# Editing an antibody Fv against a Bacillaceae monooxygenase

The starting design is an antibody Fv that sits across a mostly helical face of its target, an antibiotic biosynthesis monooxygenase from Bacillaceae.

Starting design: VH: DVQLQESGPSLVKPSQTLSLTCSVTGDSVKIYIYSWIRKFPGNRLEYMGYVTYRGNTVYNPSLKSRISITRDTSKNQYYLDLNSVTTEDTATYYCANLVRGYWGQGTLVTVSA VL: DIVLTQSPATLSVTPGNSVSLSCRASQSVEYLLHWYQQKSHESPRLLIKAVRFRESGIPSRFSGSGSGTDFTLSINSVETEDFGMYFCQQSYPQYWTFGGGTKLEIK

Target: MDRFGLFGKLTAKDGYGEQLASILLEASHAMKEVSGCELYVVSAAENEPDAVMVYEVWINEEAHKASLAMEATQNLIMQAKPIIAGMERISTFKPVGGKGL

Here is the predicted structure of the unmutated complex.
């Protein structure tokens, strides 16, 4: 019952936010094949055209840590690294339930 | 499944505007970056430009004065307009989502008097 | 513009042998270099994204390497279905380009 939730913000270099969002959306489609990933939502930031927000829910923290070694995650990192200006983990949490879970 | 389909005239006269439509099913033009690419006789590919999910465009500098890429998110379609065409614009035109690797079948457009 | 120069323009190979196709960028594209295959009468097919990540369904005999300005697509033990055109494509901000292509043909 110890689901792992995190809310992150990735900021692209000036003018590259939409390319970054597309890369993250492709990663989110790969998450459909990952049973440990329960939710992976990519959002464009409303007032920051180069910021992309990601809301994730995992069956546990170990599943999230294991995902960092996955080819889909490594592909995301390799594509995003040249265009990222910053990354921030805004929050982590323990999801207790809700619509979509 | 994602499908992209080009439609439009196969023959355009010099000096006219070439207008093509890409219809997208199984994916949303409101969400992804969508591109137009053309293949000339002799198998050379030219990237023409793209439109983003915010509606921003990036064009090939050599085409910038005469290209327009637009979209209609309610129809899940995006469009190419290429003004003032010449016979050198004869090519097979593709719509594509290059990030995801999806391409239309391509449509041959011949520019001829 | 970032110019991608592919070499050789044509590569003749006997099936079963291995080949390497070169793509050189006029300036660094870091890892934003992708490989496409186009067979006759077909649309281009994405083979490898971000230098080395094979797309789903792409055989393991295809591999990519390189970074920055020099990139290689390797095909180990070429099969008859591999013949066709190969293009590199860069997605470095802002303007995306294709290479001129390499034609892989039977020797």
């Amino acid at each position: 019952m110890d689901r792992f939730g995190l809310f992150g913000k990735l900021t692209a270099k000036d003018g590259y936010g939409e390319q970054l969002a597309s890369i993250l959306l492709e990663a989110s489609h790969a998450m459909k094949e990952v049973s440990g990933c329960e939710l992976y939502v990519v959002s464009a930031a409303e007032n920051e055209p180069d910021a992309v927000m990601v809301y994730e829910v995992w069956i546990n923290e170990e599943a999230h840590k294991a995902s960092l070694a996955m080819e889909a995650t490594q592909n995301l990192i390799m594509q995003a690294k040249p265009i990222i200006a910053g990354m921030e983990r805004i929050s982590t949490f323990k999801p207790v339930g809700g619509k979509g879970l | 499944d994602v499908q992209l389909q080009e439609s439009g005239p196969s023959l355009v006269k010099p000096s006219q505007t070439l207008s093509l439509t890409c219809s997208v099913t199984g994916d949303s033009v409101k969400i992804y970056i969508y591109s137009w690419i053309r293949k000339f006789p002799g198998n050379r590919l030219e990237y023409m430009g793209y439109v983003t999910y915010r509606g921003n465009t990036v064009y090939n500098p050599s085409l910038k004065s005469r290209i327009s890429i637009t979209r209609d998110t309610s129809k899940n379609q995006y469009y190419l307009d290429l003004n003032s065409v010449t016979t050198e614009d004869t090519a097979t035109y593709y719509c594509a989502n290059l990030v995801r690797g999806y391409w239309g079948q391509g449509t041959l457009v011949t520019v001829s008097a | 513009d970032i110019v991608l120069t592919q070499s050789p323009a044509t590569l003749s190979v006997t099936p079963g042998n291995s080949v390497s196709l070169s793509c050189r960028a006029s300036q660094s594209v870091e890892y934003l270099l992708h490989w496409y295959q186009q067979k006759s009468h077909e649309s281009p097919r994405l083979l490898i994204k971000a230098v080395r990540f094979r797309e789903s369904g792409i055989p393991s005999r295809f591999s990519g390497s390189g970074s920055g300005t020099d990139f290689t697509l390797s095909i180990n033990s070429v099969e008859t279905e591999d013949f066709g055109m190969y293009f590199c494509q860069q997605s470095y901000p802002q303007y995306w380009t294709f290479g001129g292509g390499t034609k892989l043909e039977i020797k």

However plausible they look, the structures and binding effects here are computed, not measured. Binder residues carry HC (heavy chain) or LC (light chain), and unprefixed residues are the target's. Numbering runs sequentially along each chain, without an antibody scheme.

The heavy chain follows one target helix. HC Thr52, HC Arg54 and HC Asn56 surround Glu18, while neighboring loops cover Ser22, Leu25, Glu26 and His29. The light chain spans Glu71 to Ile83, and its CDR3 also reaches Tyr16 and Gln19. Each mutant is made from and compared with the parent, meaning the best design so far.

## HC Arg54His + LC His34Asn + LC Pro93Phe

This triple mutant is predicted to diminish binding. In the parent, HC Arg54 forms a salt bridge with Glu18 and hydrogen-bonds to the Ala45 backbone, LC Pro93 rests against Tyr16 and Ile83, and LC His34 grazes Gln79. A shorter, mostly neutral histidine would struggle to keep that bridge, but the mutant cannot be placed reliably, so the cause is uncertain.

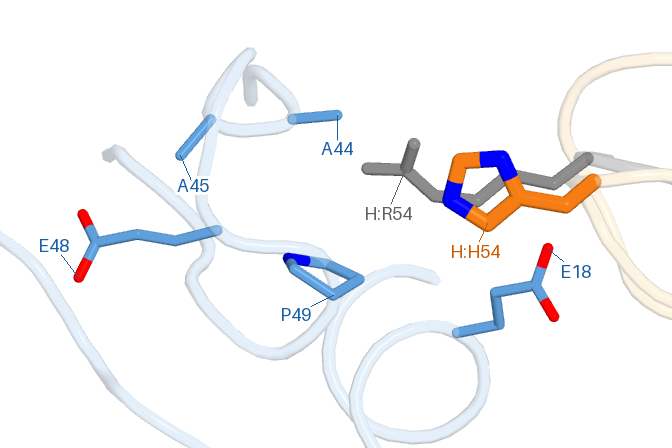
HC Arg54His near Glu18 and Ala45, with the old side chain gray, the new one orange and target residues blue. Here and below, any dashes link polar atoms that lie close in one sampled model; only those that persist from model to model count as bonds in the text.

## LC Phe53Leu

With LC Phe53Leu alone, predicted binding is greatly reduced. The parent's ring lies against Glu71, Gln74, Asn75 and Met78, whereas the mutant has no dependable binding geometry. Leucine is also hydrophobic, which suggests that this stretch of helix needs the ring's broad, flat surface.

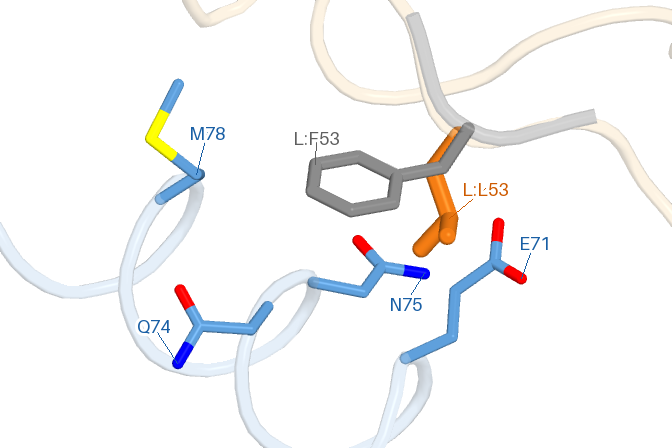
LC Phe53Leu overlaid on the parent's pose, beside Glu71, Gln74, Asn75 and Met78.

## HC Arg100Tyr + LC Phe53Arg + LC Pro93Tyr

This combination is less likely to bind, by the model. It replaces the arginine lying against His29, the ring over Met78 and the proline beside Tyr16, and the new contacts cannot be assigned with confidence. Losing LC Phe53 is again a reasonable suspect, though either tyrosine could contribute.

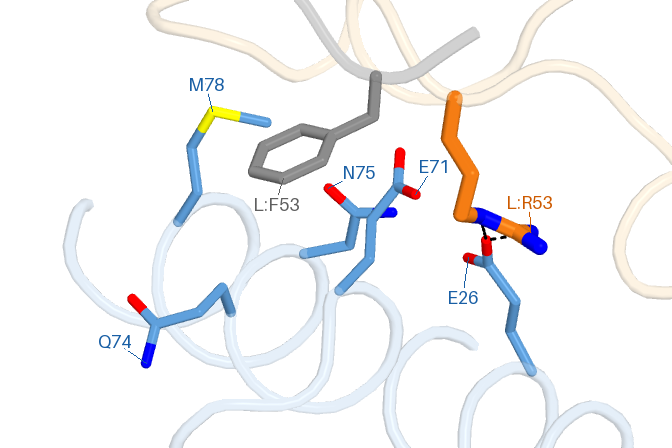
LC Phe53Arg with Glu71, Gln74, Asn75 and Met78.

## HC Tyr32Asp + HC Val99Ile

The pair is predicted to boost binding and becomes the parent. HC Tyr32 leans on Leu25 and hydrogen-bonds to His29, while the smaller aspartate bonds to Ser22, whose hydroxyl suits a carboxylate. Isoleucine at HC 99 keeps the valine's contact with Ser22 and trades Glu26 for the nonpolar Ile23. Either edit could explain the gain.

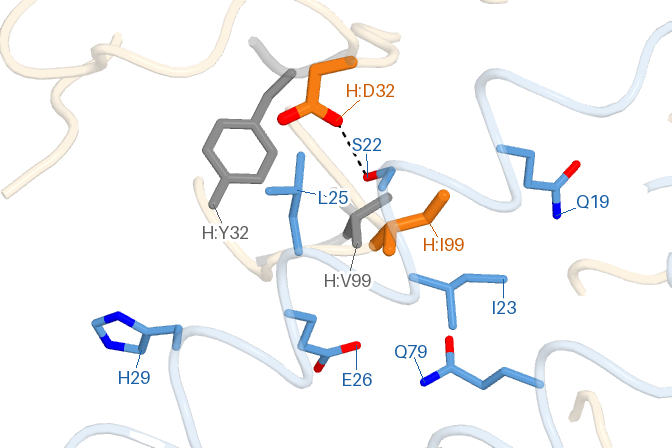
HC Tyr32Asp + HC Val99Ile among Ser22, Ile23, Leu25, Glu26 and His29.

## LC Pro93Gly

LC Pro93Gly is computed to be favorable and is carried forward. Proline touches Tyr16, Pro82 and Ile83, and glycine only brushes Tyr16, so local packing does not explain the result. A more flexible loop may let the Fv settle differently: HC Asn56 regains its hydrogen bond to Glu18, as does HC Arg54 to the Ala45 backbone.

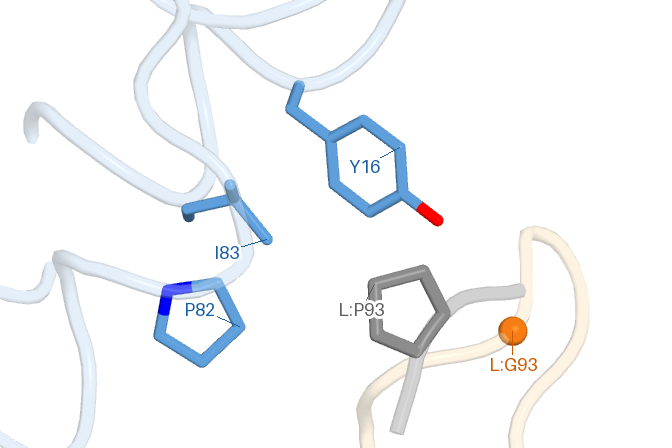
LC Pro93Gly beside Tyr16, Pro82 and Ile83.

## LC Gln94Leu

Predicted binding is essentially unchanged by LC Gln94Leu, so the parent stays. The glutamine has no lasting contact, while leucine lies against Gly15 and Tyr16 and bonds to Tyr16 through its own backbone. Losses elsewhere, including HC Ile33 against Ser22, may cancel that benefit.

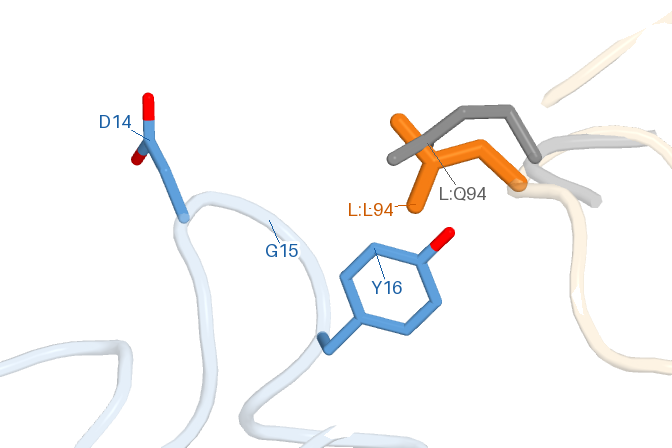
LC Gln94Leu next to Asp14, Gly15 and Tyr16.

## HC Ile33Gln + HC Tyr53Trp + LC Tyr92Met

This mutant is expected to be a weaker binder. Glutamine at HC 33 only skims Gln19 and Ser22, where isoleucine sits snugly. Methionine at LC 92 keeps the backbone bond to Tyr16 but loses the ring's contact with Pro82 and Ile83. Tryptophan at HC 53 reaches the same residues as tyrosine, apparently offering little to offset the looser packing.

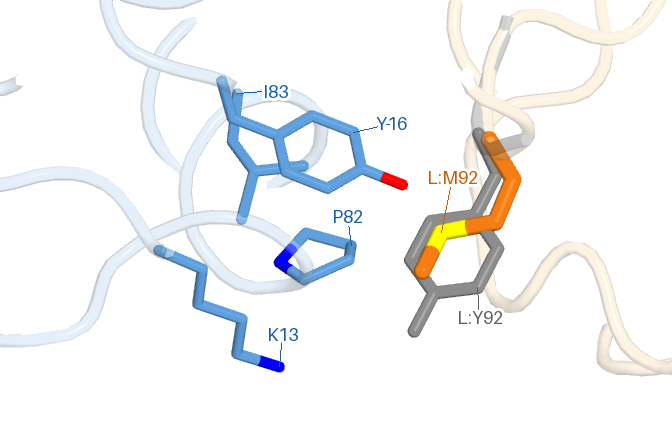
LC Tyr92Met with Lys13, Tyr16, Pro82 and Ile83.

## HC Thr52Ser + HC Val58Leu + LC Gln94Leu

Predicted binding is improved, and all three edits enter the parent. Serine preserves the threonine's hydrogen bond to Glu18, and HC Tyr50 now bonds there too. HC Leu58 just reaches Gln19, which valine does not. LC Leu94 again covers Gly15 and Tyr16, this time with backbone bonds to both Tyr16 and Gln19. Since that edit is neutral alone, the gain probably depends on one or both heavy-chain edits, perhaps acting with it.

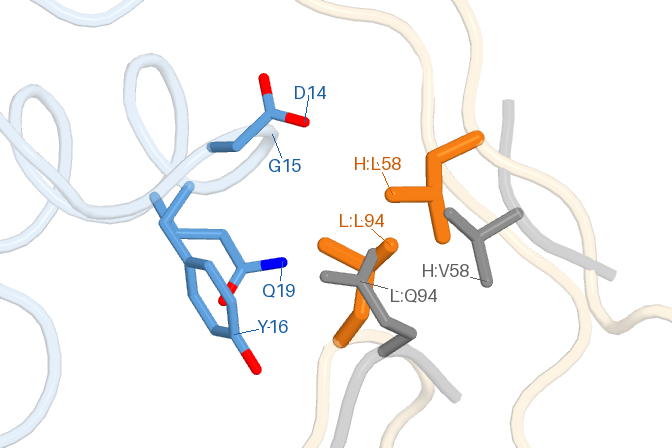
LC Gln94Leu + HC Val58Leu near Gly15, Tyr16 and Gln19.

## HC Tyr50Ile + HC Arg54Gly + LC Leu32Ala

By the model, this mutant is far less likely to bind. The edits remove the hydroxyl that bonds to Glu18, the arginine that reaches the Ala45 backbone and the leucine against Gln79 and Pro82. No trustworthy arrangement of the complex emerges. Trimming both chains at once may leave too little to hold the Fv in place.

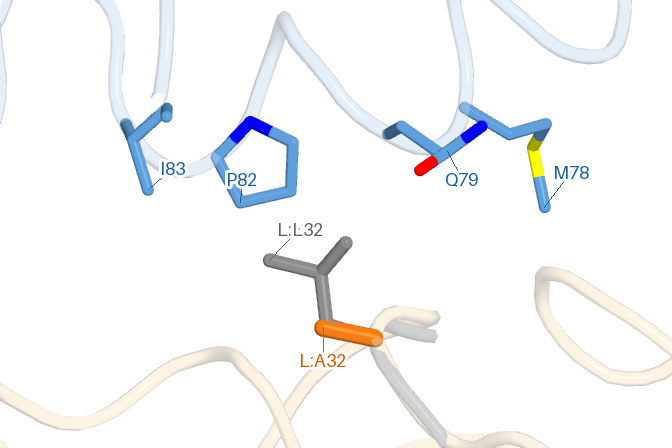
LC Leu32Ala superimposed on the parent's pose, with Met78, Gln79, Pro82 and Ile83.

## HC Tyr53Asn + LC Leu32Thr

These edits are computed to be about neutral and are not kept. Asparagine makes only glancing contact with Glu18, Ala21 and Ala44, which the tyrosine covers, while threonine retains the leucine's contacts with Gln79 and Pro82. The HC 53 ring therefore looks dispensable, unless the threonine is compensating for it.

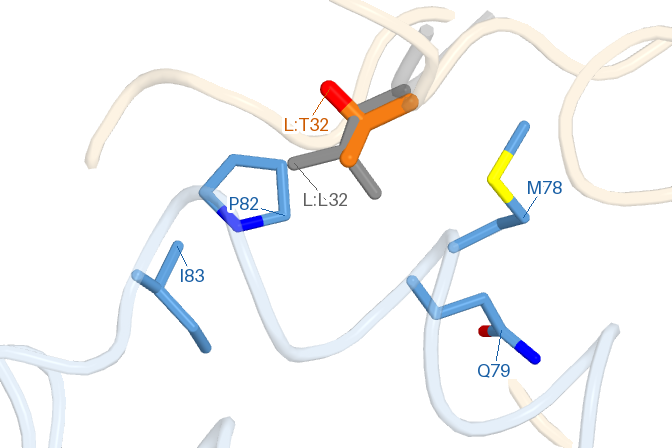
LC Leu32Thr facing Gln79 and Pro82.

## HC Asp32Gly + HC Ser52Arg + HC Leu58Tyr

Together these are predicted to diminish binding sharply. Glycine gives up the aspartate's bond to Ser22 and its contact with Leu25, and HC Tyr58 loses the leucine's light touch on Gln19. HC Arg52 gains a salt bridge to Glu18, but HC Tyr50 and HC Asn56 both lose their hydrogen bonds to it. A bulky arginine may disrupt a network that serine fits into, despite its attractive charge.

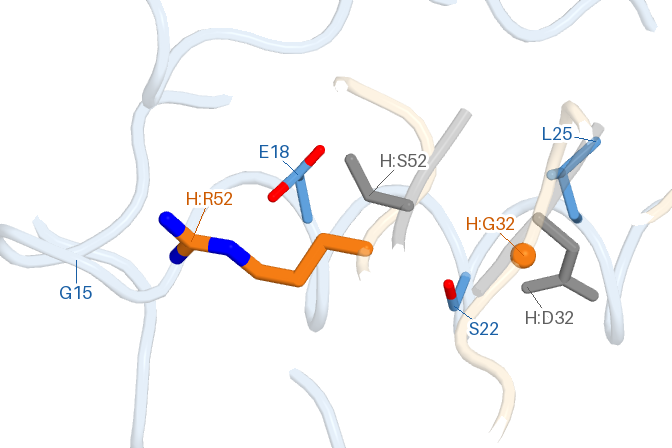
HC Ser52Arg + HC Asp32Gly with Gly15, Glu18, Ser22 and Leu25.

## HC Asp32Tyr + LC Glu30Gly

This pair is expected to give a much weaker binder. The restored tyrosine swaps the Ser22 hydrogen bond for bonds to Glu26 and His29, and glycine at LC 30 loses the glutamate's contact with Pro82. Elsewhere, HC Ile33 leaves Ser22 and HC Tyr50 stops bonding to Glu18. The large ring may displace its neighbors, although the glycine could be just as responsible.

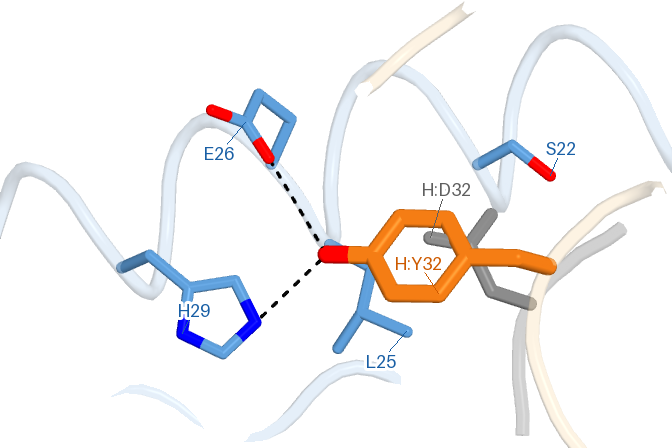
HC Asp32Tyr against Ser22, Leu25, Glu26 and His29.

## HC Tyr50Thr + HC Asn56Lys + LC Leu94Val

The set is computed to be unfavorable. Both heavy-chain positions stop hydrogen-bonding to Glu18, with the lysine turning to the Gly15 backbone instead. The shorter valine only grazes Tyr16 and lacks the leucine's backbone bonds to Tyr16 and Gln19. Either the thinner Glu18 network or the looser light-chain loop could account for the drop.

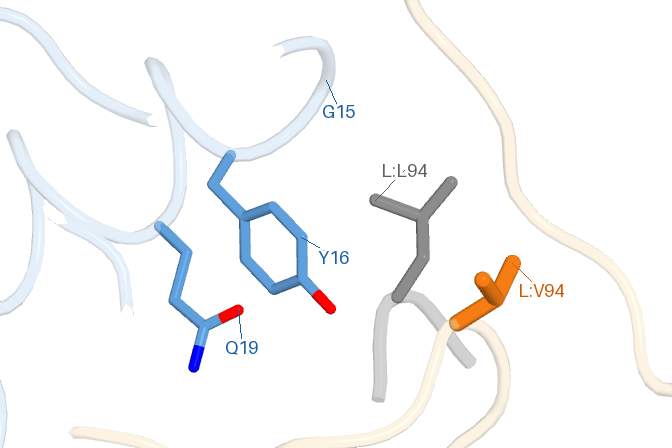
LC Leu94Val beside Gly15, Tyr16 and Gln19.

## HC Ile33Phe + HC Ile99Val

Predicted binding is reduced for this double mutant. Phenylalanine extends the contacts of HC 33 from Glu18 and Ser22 to Ala21 and Leu25, while valine at HC 99 exchanges Ile23 for Leu25. HC Asp32 switches its hydrogen bond from Ser22 to His29, and HC Arg100 comes near the similarly charged target Lys32. The extra bulk may be shifting the loops out of a better arrangement.

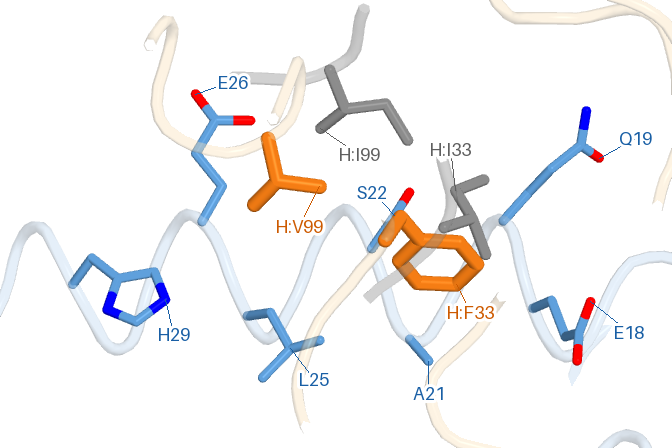
HC Ile33Phe + HC Ile99Val with Glu18, Ala21, Ser22, Leu25 and Glu26.

## HC Tyr34Trp + LC Tyr31His + LC Arg52Lys

This mutant is more likely to bind, by the model, and takes over as the parent. Histidine keeps the tyrosine's contact with Met78, and LC Lys52 now lies against Met78 too, where arginine has no stable contact. Lysine's methylene chain is a reasonable partner for methionine. Neither residue at HC 34 engages the target steadily, so any contribution there is presumably indirect.

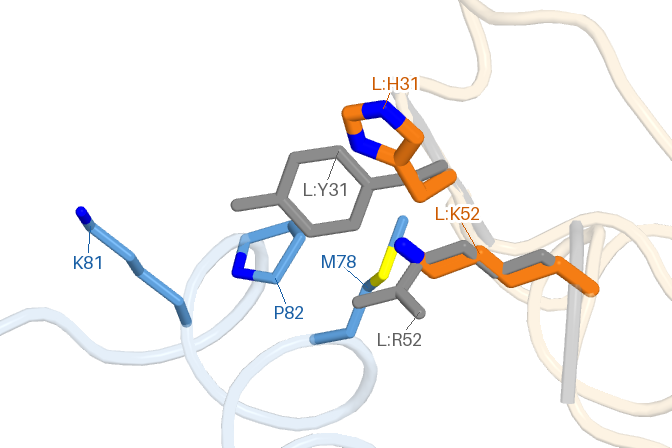
LC Tyr31His + LC Arg52Lys near Met78, Lys81 and Pro82.

## LC Leu94Glu

On its own, LC Leu94Glu is predicted to diminish binding. Glutamate scarcely reaches Tyr16, losing the leucine's fit against Gly15 and Tyr16 and its backbone bonds to Tyr16 and Gln19. Because glutamine matches leucine in an earlier parent, charge may matter more than polarity: a carboxylate is costly to bury, and target Asp14 is nearby.

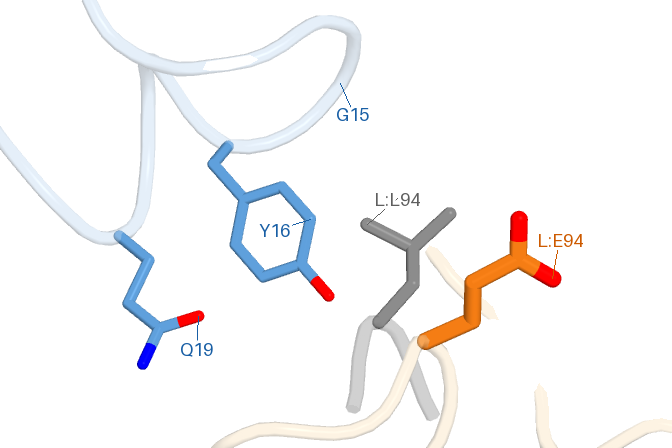
LC Leu94Glu with Gly15, Tyr16 and Gln19.

## HC Ile99Val + LC Glu30Gln

The two edits leave predicted binding about level, and the parent is retained. Valine loses Ile23 but still meets Ser22 and Glu26. Glutamine rests on Pro82 as glutamate does, suggesting that this contact does not depend on charge.

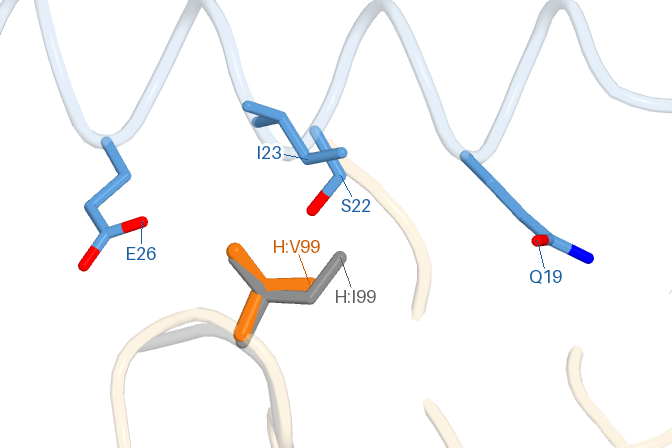
HC Ile99Val near Gln19, Ser22, Ile23 and Glu26.

## HC Ile99Val

By itself, HC Ile99Val is computed to make little difference and is not adopted. Again the Ile23 contact disappears while Ser22 and Glu26 stay covered. This points to HC Tyr32Asp as the likelier source of the earlier gain, and to HC Ile33Phe as the likelier source of the later loss, although those parents differ from this one.

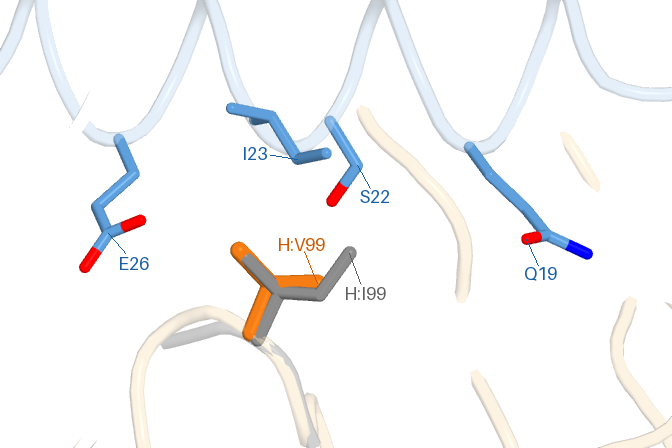
HC Ile99Val with Ser22, Ile23 and Glu26.

## The resulting design and what the predictions favor

The best design overall is the parent established by HC Tyr34Trp + LC Tyr31His + LC Arg52Lys. It also carries HC Tyr32Asp + HC Thr52Ser + HC Val58Leu + HC Val99Ile + LC Pro93Gly + LC Gln94Leu. It is expected to be a far stronger binder than the start, and its interface is modelled with confidence.

Final design: VH: DVQLQESGPSLVKPSQTLSLTCSVTGDSVKIDIWSWIRKFPGNRLEYMGYVSYRGNTLYNPSLKSRISITRDTSKNQYYLDLNSVTTEDTATYYCANLIRGYWGQGTLVTVSA VL: DIVLTQSPATLSVTPGNSVSLSCRASQSVEHLLHWYQQKSHESPRLLIKAVKFRESGIPSRFSGSGSGTDFTLSINSVETEDFGMYFCQQSYGLYWTFGGGTKLEIK

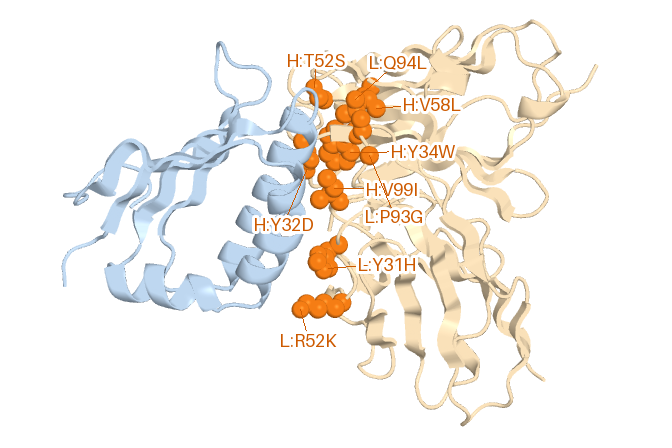
The whole final complex, with the target pale blue, the binder pale orange and side chains that differ from the start as orange spheres.

On the first helix, the predictions favor surrounding Glu18 with neutral hydrogen-bond donors: HC Tyr50, a small hydroxyl at HC 52, and HC Asn56. Around Ser22 they favor compact residues, with aspartate at HC 32, isoleucine at HC 33, and either isoleucine or valine at HC 99.

On the light chain, the clearest preference is for the LC Phe53 ring across Glu71 to Met78, with LC His31 and LC Lys52 also meeting Met78. LC 30 and LC 32 appear to accept different side chains that still reach Pro82. Near Tyr16, the favored loop has tyrosine at LC 92, glycine at LC 93 and an uncharged residue such as leucine at LC 94.

Single edits argue against leucine at LC 53 and glutamate at LC 94. Combined edits argue, less directly, against bulk at HC 32, HC 33 or HC 52, and against removing the donors around Glu18. Added contacts are a poor guide on this target when they come at the expense of the hydrogen bonds to Glu18 and Ser22.